Biochemist: The target is the HTH merR-type domain-containing protein from Actinomycetes, or possibly one domain of it.
Target sequence: MDANYFDLSDDTPVYVISVAAQLSGLHPQTLRQYDRLGLVCPGRTAGRGRLYSTRDIIQLREVQRLSQEEGINLAGIKRILELENEALRLREEVHRLRAEMQMVRALIRYELPPGA
Starting nanobody, our first template: QVQLVESGGGLVQAEGSLRLSCLVSGDLFGRSILGWYRQAPGKQREFVARIFFKDITEYADSVRGRFTISKDNSKKTLYLQMGSLQPEDTAVYYCRLLRLRSYWGQGTQVTVSS

Co-folded model of the target and the binder:
Amino acid sequence: MDANYFDLSDDTPVYVISVAAQLSGLHPQTLRQYDRLGLVCPGRTAGRGRLYSTRDIIQLREVQRLSQEEGINLAGIKRILELENEALRLREEVHRLRAEMQMVRALIRYELPPGA
Amino acid sequence: QVQLVESGGGLVQAEGSLRLSCLVSGDLFGRSILGWYRQAPGKQREFVARIFFKDITEYADSVRGRFTISKDNSKKTLYLQMGSLQPEDTAVYYCRLLRLRSYWGQGTQVTVSS
Repeated sequence: MDANYFDLSDDTPVYVISVAAQLSGLHPQTLRQYDRLGLVCPGRTAGRGRLYSTRDIIQLREVQRLSQEEGINLAGIKRILELENEALRLREEVHRLRAEMQMVRALIRYELPPGA
Repeated sequence: QVQLVESGGGLVQAEGSLRLSCLVSGDLFGRSILGWYRQAPGKQREFVARIFFKDITEYADSVRGRFTISKDNSKKTLYLQMGSLQPEDTAVYYCRLLRLRSYWGQGTQVTVSS
């Protein structure tokens, strides 16, 4: 038994296309189509071809949902995914900046005037 | 906006069983990969089990055959059935929801006495 236990990141490409298709509930050809169109692009590791991450699995499902349930064309879907990622990045930055402000306020105590 | 609340932890004898529950608030339950992680004292948080779309499951080698992950979509609850518990399973167990970002629960303590 391997005594070492590793924690794979969500972005680490680990799943071959056949497994990624099973995990996403999609056909492998759909996965290839989304790669060709730049919607979900798996990693390439020397000697192993296309490898999908856990986050790629989620994105595959979201592309299919937007296409089939909301009737959005693939170009529109690509733009939606880009905007969602940017919105998430900005929210995380706002949370980080707010946490830094609370630390700064704690260090200089609570006597800062309103609007400073 | 998404909250995860674990329950079901406690003290159990070796070879015993526990069932952990994670109640998920919000609308992301059916659109996410759900899982369990654990962290023993002095160790890094480690993967235990996850459940993908179409209920396909993946387990850490150390728990395969002993633990079963499942979910109830109507109750928006993720479960971990833990059997054949050993002292090395002692840890804080965390529920995780993965979508664009990860959401984590507060953790529930599981202690397995020898």
Both chains are numbered sequentially, not by an antibody scheme. Nothing here was tested at the bench: the structures and the effects on binding are all model predictions. The first mutant is F53E/R96I. In the template, F53 in CDR2 packs against the target's I57, I58 and R61, while R96 in CDR3 forms a salt bridge with the target's D10. What happens?

Structural biologist: The mutant is predicted to bind worse, so the template stays. E53 does form a salt bridge with the target's R61, but it no longer packs on I57 and I58. I96 finds no steady partner, and the pose shifts, costing R31 its salt bridge with the target's E62. A likely reason is that one new charge pair doesn't make up for the lost greasy contact and the lost pairing with D10. The two swaps came together, so neither can be blamed alone.

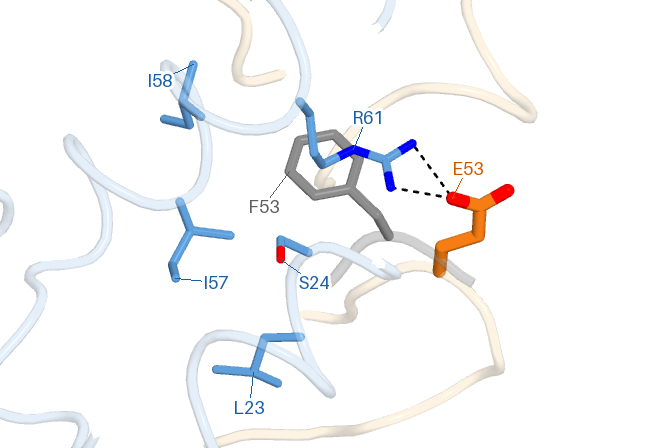
Close-up of F53E near the target's L23, S24, I57, I58 and R61, with the old side chain in gray, the new one in orange and the target's residues in blue. Only one of the repeated predictions is pictured each time, with dashes for its possible hydrogen bonds; the description keeps to bonds found in a majority of the models.

Biochemist: Next is F52G/F53L. F52, also in CDR2, packs on the target's L23, and its neighbour F53 covers I57, I58 and R61. How does the mutant fare?

Structural biologist: It is expected to be a much weaker binder, and the template is unchanged. The model finds no placement it trusts, so there are no new contacts to read. Glycine has no side chain and leucine has no ring, so a loss of hydrophobic surface probably contributes.

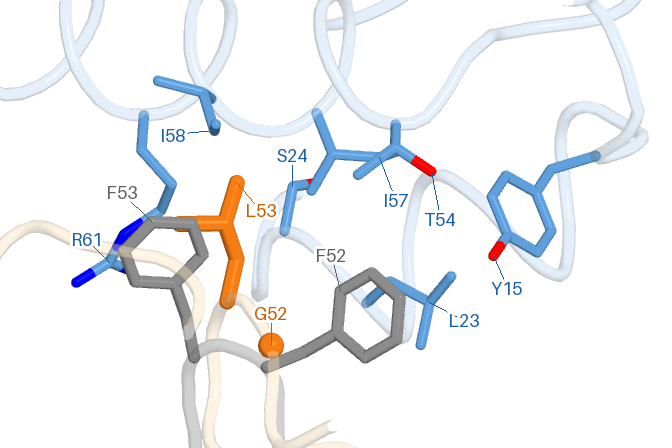
Close-up of F52G and F53L, with the mutant laid onto the earlier design's pose, near the target's Y15, L23, S24, T54, I57, I58 and R61.

Biochemist: Now F52I/I56E. F52 sits on the target's L23, and I56, further along CDR2, packs on Q22 and L23. What does the pair do?

Structural biologist: There is a large predicted loss, and we keep the template. Again the predicted pose is too uncertain to interpret. I56E puts a negative charge where a greasy side chain met L23, which may be a poor match, though F52I changed at the same time.

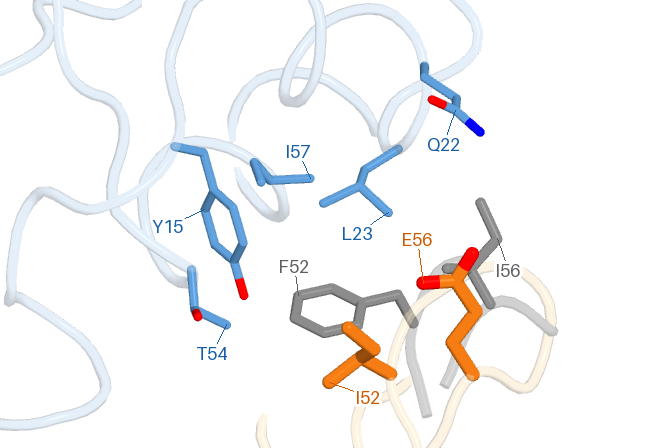
Close-up of F52I and I56E near the target's Y15, Q22, L23, T54 and I57.

Biochemist: I56V/L98A trims two side chains. I56 packs on the target's Q22 and L23; L98, in CDR3, packs on D10 and I58. Does the interface tolerate it?

Structural biologist: Not according to the model, which predicts weaker binding; the template holds. V56 keeps L23 but loses Q22, and A98 has only marginal contact with D10 and I58. The pose moves, and F52 picks up I57. Both new side chains are smaller, so thinner packing is a reasonable explanation, without saying which swap matters more.

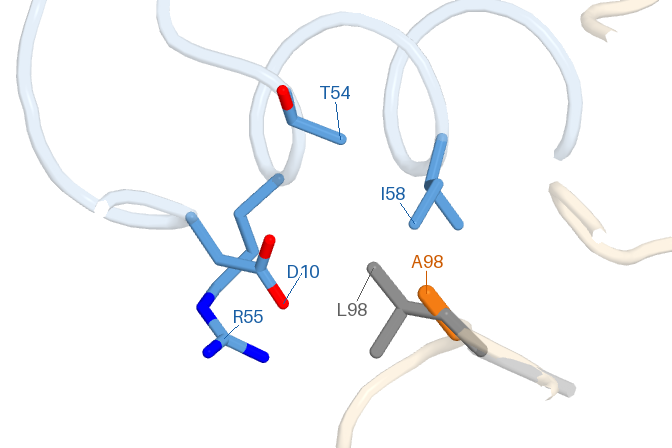
Close-up of L98A near the target's D10, T54, R55 and I58.

Biochemist: The next mutant is K54G/R101Y. K54 in CDR2 packs on the target's G25 but lies close to R61, which carries the same charge. R101 in CDR3 makes only slight contact with R55. And the result?

Structural biologist: The mutant is predicted to bind better, and it becomes the new template. G54 touches nothing steadily, while Y101 packs on the target's L88 and R91. Elsewhere, R50 gains an H-bond to Y15, F52 adds I57, and F53 gains a backbone-to-backbone H-bond with L23. The tyrosine ring probably helps by offering a broad surface to L88 and R91, but removing K54's charge near R61 could also contribute.

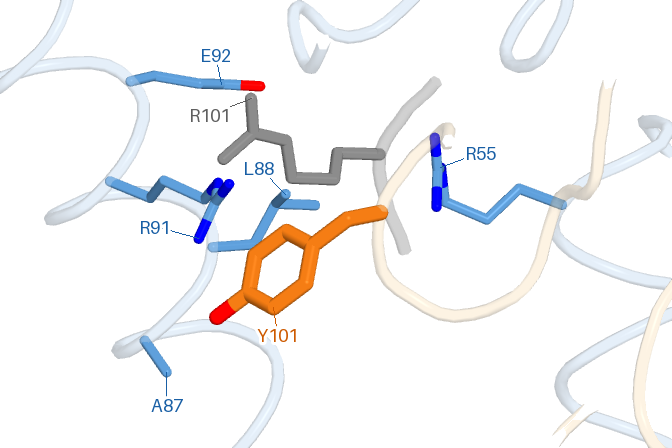
Close-up of R101Y near the target's R55, A87, L88, R91 and E92.

Biochemist: From that template, I56L/Y101P. I56 packs on the target's Q22 and L23, and Y101 on L88 and R91. What changes?

Structural biologist: Binding is predicted to weaken greatly, so the template stays as it was. L56 keeps both of its old contacts, but P101 has no steady one. The pose shifts: R50 forms a salt bridge with the target's D10 and reaches T54, while R31 loses its salt bridge with E62. Loss of the aromatic ring at 101 fits the result, though the swaps weren't separated.

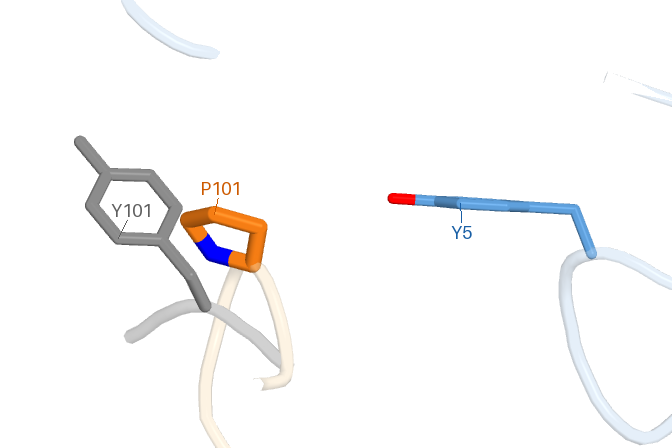
Close-up of Y101P near the target's Y5, with the old binder laid onto the new pose.

Biochemist: E58V/R96T removes two charged side chains. E58, at the end of CDR2, H-bonds to the target's Y15 and packs on it; R96 has its salt bridge with D10. How is this mutant ranked?

Structural biologist: It is expected to be a far weaker binder, and isn't carried forward. Neither V58 nor T96 makes a steady contact. R50 swaps its H-bond to Y15 for a salt bridge with D10, and L98 gains T54, yet the prediction remains poor. Neither new side chain carries a charge, so T96 can't replace R96's salt bridge, which may be part of the cost.

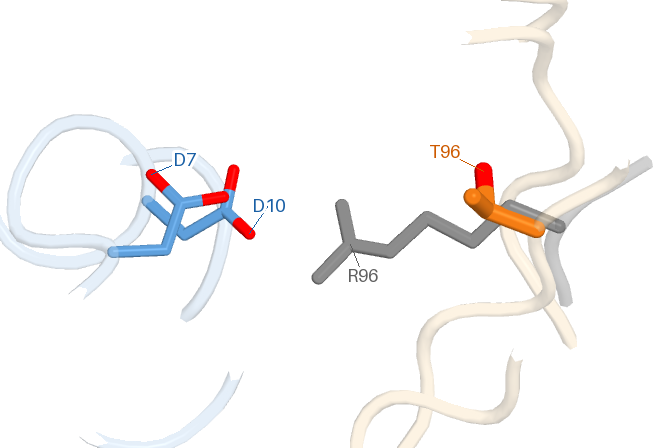
Close-up of R96T near the target's D7 and D10.

Biochemist: F52T/E58F next. In this template F52 packs on the target's Y15, L23 and I57, and E58 H-bonds to Y15 and packs on it. Does a ring at 58 make up for losing one at 52?

Structural biologist: The model says no: a large predicted loss, with the template retained. It can't settle on a reliable pose, so F58's contacts are unknown. Threonine is smaller and more polar than phenylalanine, which probably suits L23 and I57 less well.

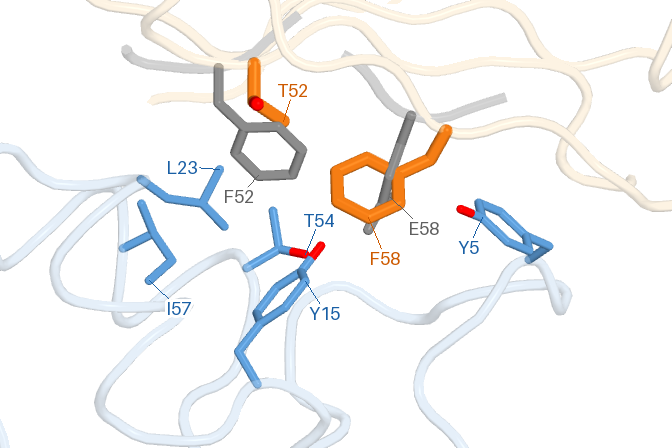
Close-up of F52T and E58F near the target's Y5, Y15, L23, T54 and I57.

Biochemist: L98V/R99S changes neighbours in CDR3. L98 packs on the target's D10 and I58, and R99 makes salt bridges with E62 and E84. What follows?

Structural biologist: A predicted loss, so we go on with the same template. V98 only grazes D10, T54 and I58, and S99 is left with a backbone H-bond to R55. The pose shifts; I33 gains I57, while E58 stops packing on Y15. Serine is uncharged and can't form the salt bridges, and valine is smaller than leucine. Either could explain the drop.

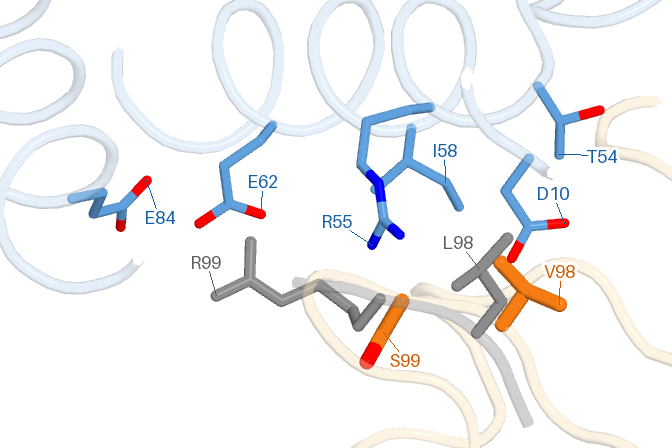
Close-up of L98V and R99S near the target's D10, T54, R55, I58, E62 and E84.

Biochemist: F52V/Y101S touches both ends of the interface. F52 packs on the target's Y15, L23 and I57; Y101 packs on L88 and R91. What is the outcome?

Structural biologist: The mutant is predicted to bind much worse, and the template survives. No dependable pose emerges. Both swaps replace an aromatic side chain with a small one, so lost packing surface is the likely theme, but the two effects can't be split.

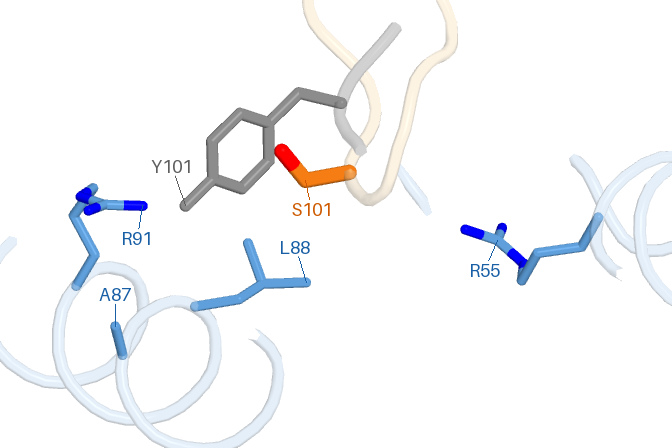
Close-up of Y101S near the target's R55, A87, L88 and R91.

Biochemist: Then Y101H/S102N. Y101 is on the target's L88 and R91, and S102 only brushes A3, N4 and Y5. Does histidine serve in place of tyrosine?

Structural biologist: Less well, it seems: the mutant is predicted to be a weaker binder, and the template is kept. H101 holds L88 but loses R91, and N102 lightly touches F6, D10 and R55. R96 also ends up near the target's R55, a like charge. Histidine's smaller ring may cover less of this patch, though S102N could matter too.

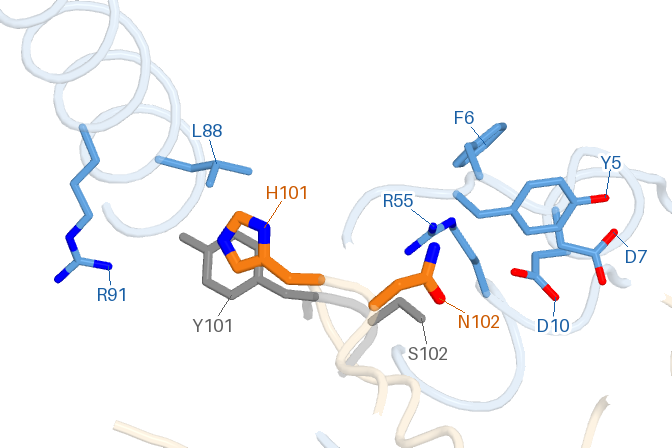
Close-up of Y101H and S102N near the target's Y5, F6, D7, D10, R55, L88 and R91.

Biochemist: F53Y/E58W keeps one ring and adds another. F53 packs on the target's S24, I57, I58 and R61 and has a backbone-to-backbone H-bond with L23. E58 H-bonds to Y15 and packs on it. Where does that leave us?

Structural biologist: With the same template, because binding is predicted to weaken. Y53 keeps the backbone bond and most of its packing but loses I58. W58 packs on Y15, V19 and L23, without the H-bond. R31 loses its salt bridge with E62, and R99 comes near R65, another positive charge. The extra packing at 58 apparently doesn't repay those polar losses.

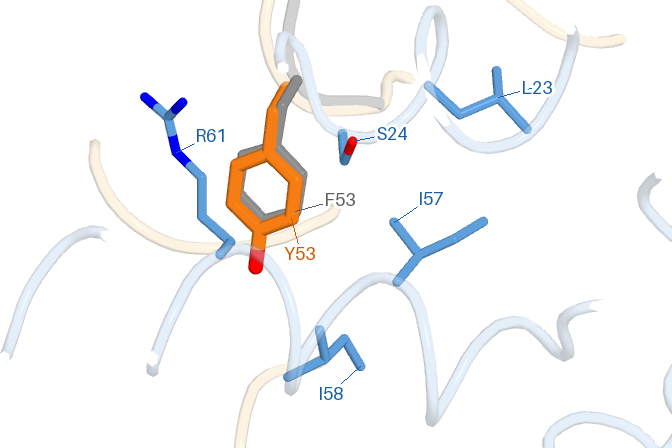
Close-up of F53Y near the target's L23, S24, I57, I58 and R61.

Biochemist: I56V/R96K is gentler. I56 packs on the target's Q22 and L23, and R96 pairs with D10. Does the mutant hold up?

Structural biologist: Its predicted binding is about the same, so it doesn't displace the template. V56 keeps both contacts, and K96 forms salt bridges with D7 and D10. I33 gains I57, L98 gains T54 and S102 gains an H-bond to D10, while R50 loses its H-bond to Y15. Both swaps preserve the character of the side chain, greasy at 56 and positive at 96, which probably explains the tolerance.

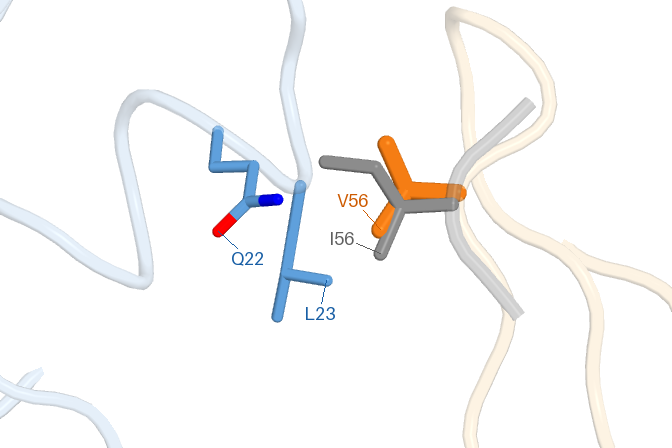
Close-up of I56V near the target's Q22 and L23.

Biochemist: Now R99N/Y101W. R99 has salt bridges with the target's E62 and E84; Y101 packs on L88 and R91. Which way does it go?

Structural biologist: Neither: no clear change is predicted, and the template remains. N99 barely meets R55 and I58, whereas W101 packs on A87 as well as L88 and R91. Y37 gains an H-bond to D7, but R31 loses its salt bridge with E62 and E58 its packing on Y15. Tryptophan's larger ring may offset the lost charge pairs, but that is only an inference.

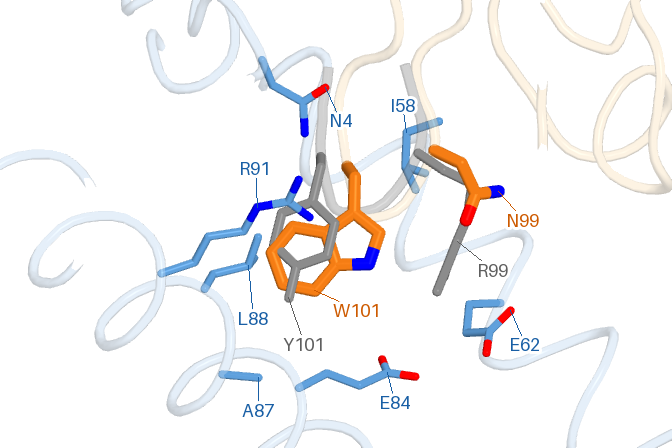
Close-up of R99N and Y101W near the target's N4, I58, E62, E84, A87, L88 and R91.

Biochemist: F53L/L98F moves a ring from CDR2 to CDR3. F53 covers the target's S24, I57, I58 and R61 and bonds to L23 through its backbone; L98 packs on D10 and I58. Is that an even trade?

Structural biologist: It is predicted to be a very poor one, with much weaker binding, and the template stands. L53 packs only on R61. F98 meets D10, T54 and R55 but loses I58. The pose shifts, R31 stops packing on R65, and R50 loses its H-bond to Y15. Leucine's lack of a ring may leave the I57 and I58 surface poorly covered, although L98F is tangled up in the result.

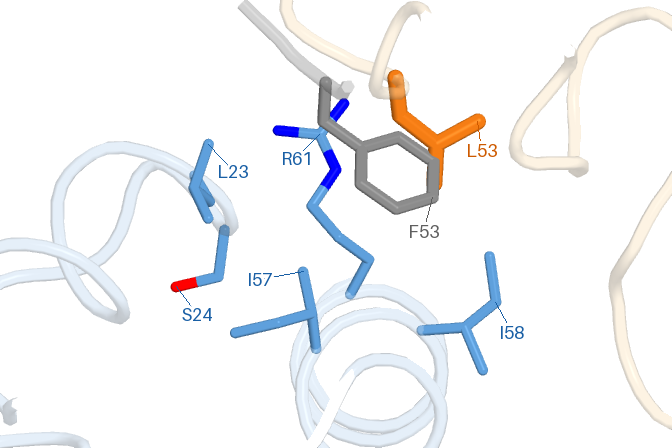
Close-up of F53L near the target's L23, S24, I57, I58 and R61.

Biochemist: S32G/R99H next. S32 in CDR1 has no steady contact with the target, and R99 makes salt bridges with E62 and E84. What does the model say?

Structural biologist: It predicts a gain, so this mutant is the new template. G32 still touches nothing steadily, and H99 packs on E62 without the old salt bridges. The listed contacts don't explain the improvement, and we can't tell which swap is responsible.

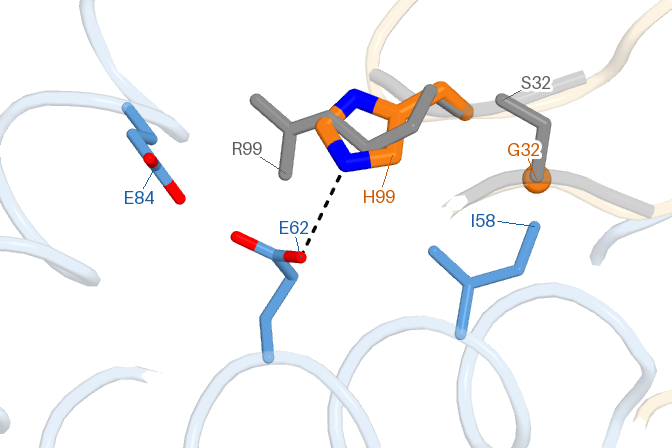
Close-up of S32G and R99H near the target's I58, E62 and E84.

Biochemist: On that template, R31N/F53G. R31 in CDR1 has a salt bridge with the target's E62 and packs on R65, despite the like charge. F53 packs on S24, I57, I58 and R61 and has its backbone bond to L23. What is the effect?

Structural biologist: A large predicted loss, leaving the template in place. N31 only skims R61 and R65, and G53 barely reaches L23 and R61. The pose shifts, H99 leaves E62, and R50 loses its H-bond to Y15. Asparagine is uncharged and glycine has no side chain, so a charge pair and a hydrophobic contact disappear together.

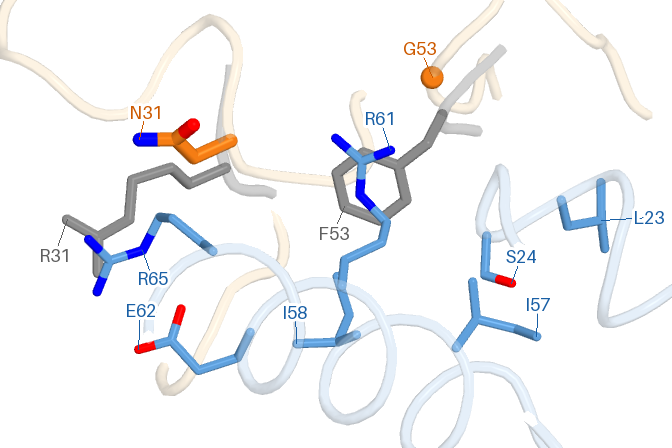
Close-up of R31N and F53G near the target's L23, S24, I57, I58, R61, E62 and R65.

Biochemist: And F53L/Y101F? F53 has the same contacts as before, and Y101 packs on the target's L88 and R91.

Structural biologist: This one is predicted to bind worse, so the template is kept. F101 still packs on L88 and R91, but L53 is down to R61, and R50 loses its H-bond to Y15. The contacts point towards position 53 as the weak spot, though tyrosine's missing hydroxyl can't be ruled out.

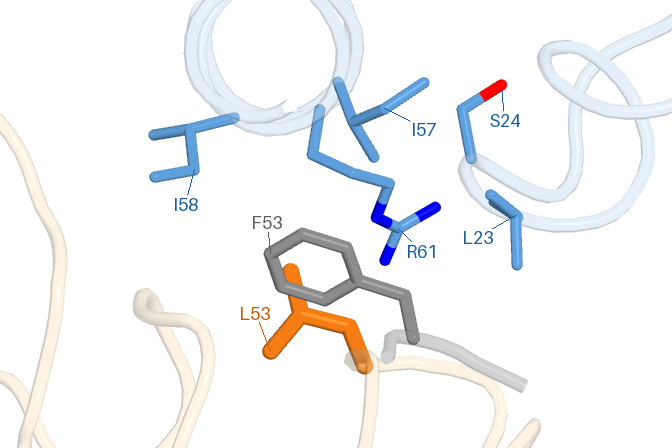
Close-up of F53L near the target's L23, S24, I57, I58 and R61.

Biochemist: Which design finishes as the best?

Structural biologist: The S32G/R99H mutant, which also carries K54G/R101Y. It is predicted to bind far better than the starting nanobody, and the model has moderate confidence in its interface.
Final design: QVQLVESGGGLVQAEGSLRLSCLVSGDLFGRGILGWYRQAPGKQREFVARIFFGDITEYADSVRGRFTISKDNSKKTLYLQMGSLQPEDTAVYYCRLLHLYSYWGQGTQVTVSS

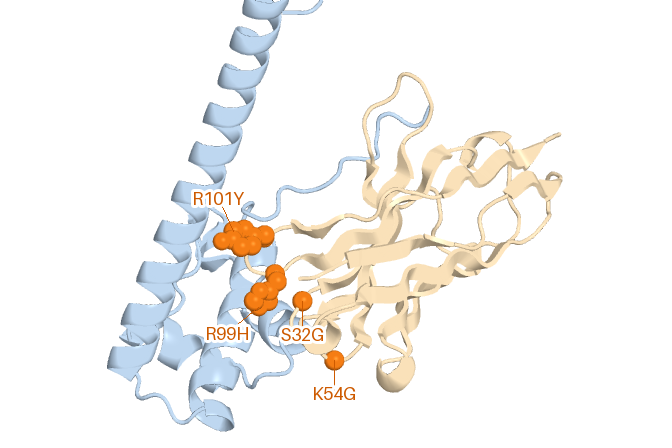
The whole final complex, with the target in pale blue, the binder in pale orange and the side chains that differ from the start as orange spheres.

Biochemist: So what does this target want from a binder?

Structural biologist: The predictions favor a greasy CDR2 against the target's L23, I57 and I58. Keep phenylalanine at 52 and 53: every replacement tried there came with a predicted loss, whether smaller, polar or charged. Position 56 wants a hydrophobic side chain. Valine was tolerated alongside R96K, while the mutant with glutamate did very badly. Keep E58 for its H-bond to Y15, since mutants with valine, phenylalanine or tryptophan there all fell behind.

Biochemist: And the other loops?

Structural biologist: At 96, keep a positive charge facing D10; lysine was tolerated, but the mutants with isoleucine or threonine lost out. Leucine looks best at 98, as alanine, valine and phenylalanine all appeared in weaker mutants. At 101, favor a broad aromatic ring over L88 and R91. Tyrosine came in with a gain and tryptophan held level, while the mutants with histidine, proline or serine did worse. R31 is worth keeping for its salt bridge with E62. Position 99 is more forgiving: histidine arrived with a gain, and asparagine was tolerated beside W101. Glycine at 32 and 54 also came with gains.

Biochemist: How firmly should we hold these rules?

Structural biologist: Loosely. Every mutant carried two swaps, so no position was tested alone. What the predictions advise against is shrinking the CDR2 rings, putting a negative charge at 53 or 56, or giving up the positive charge at 96.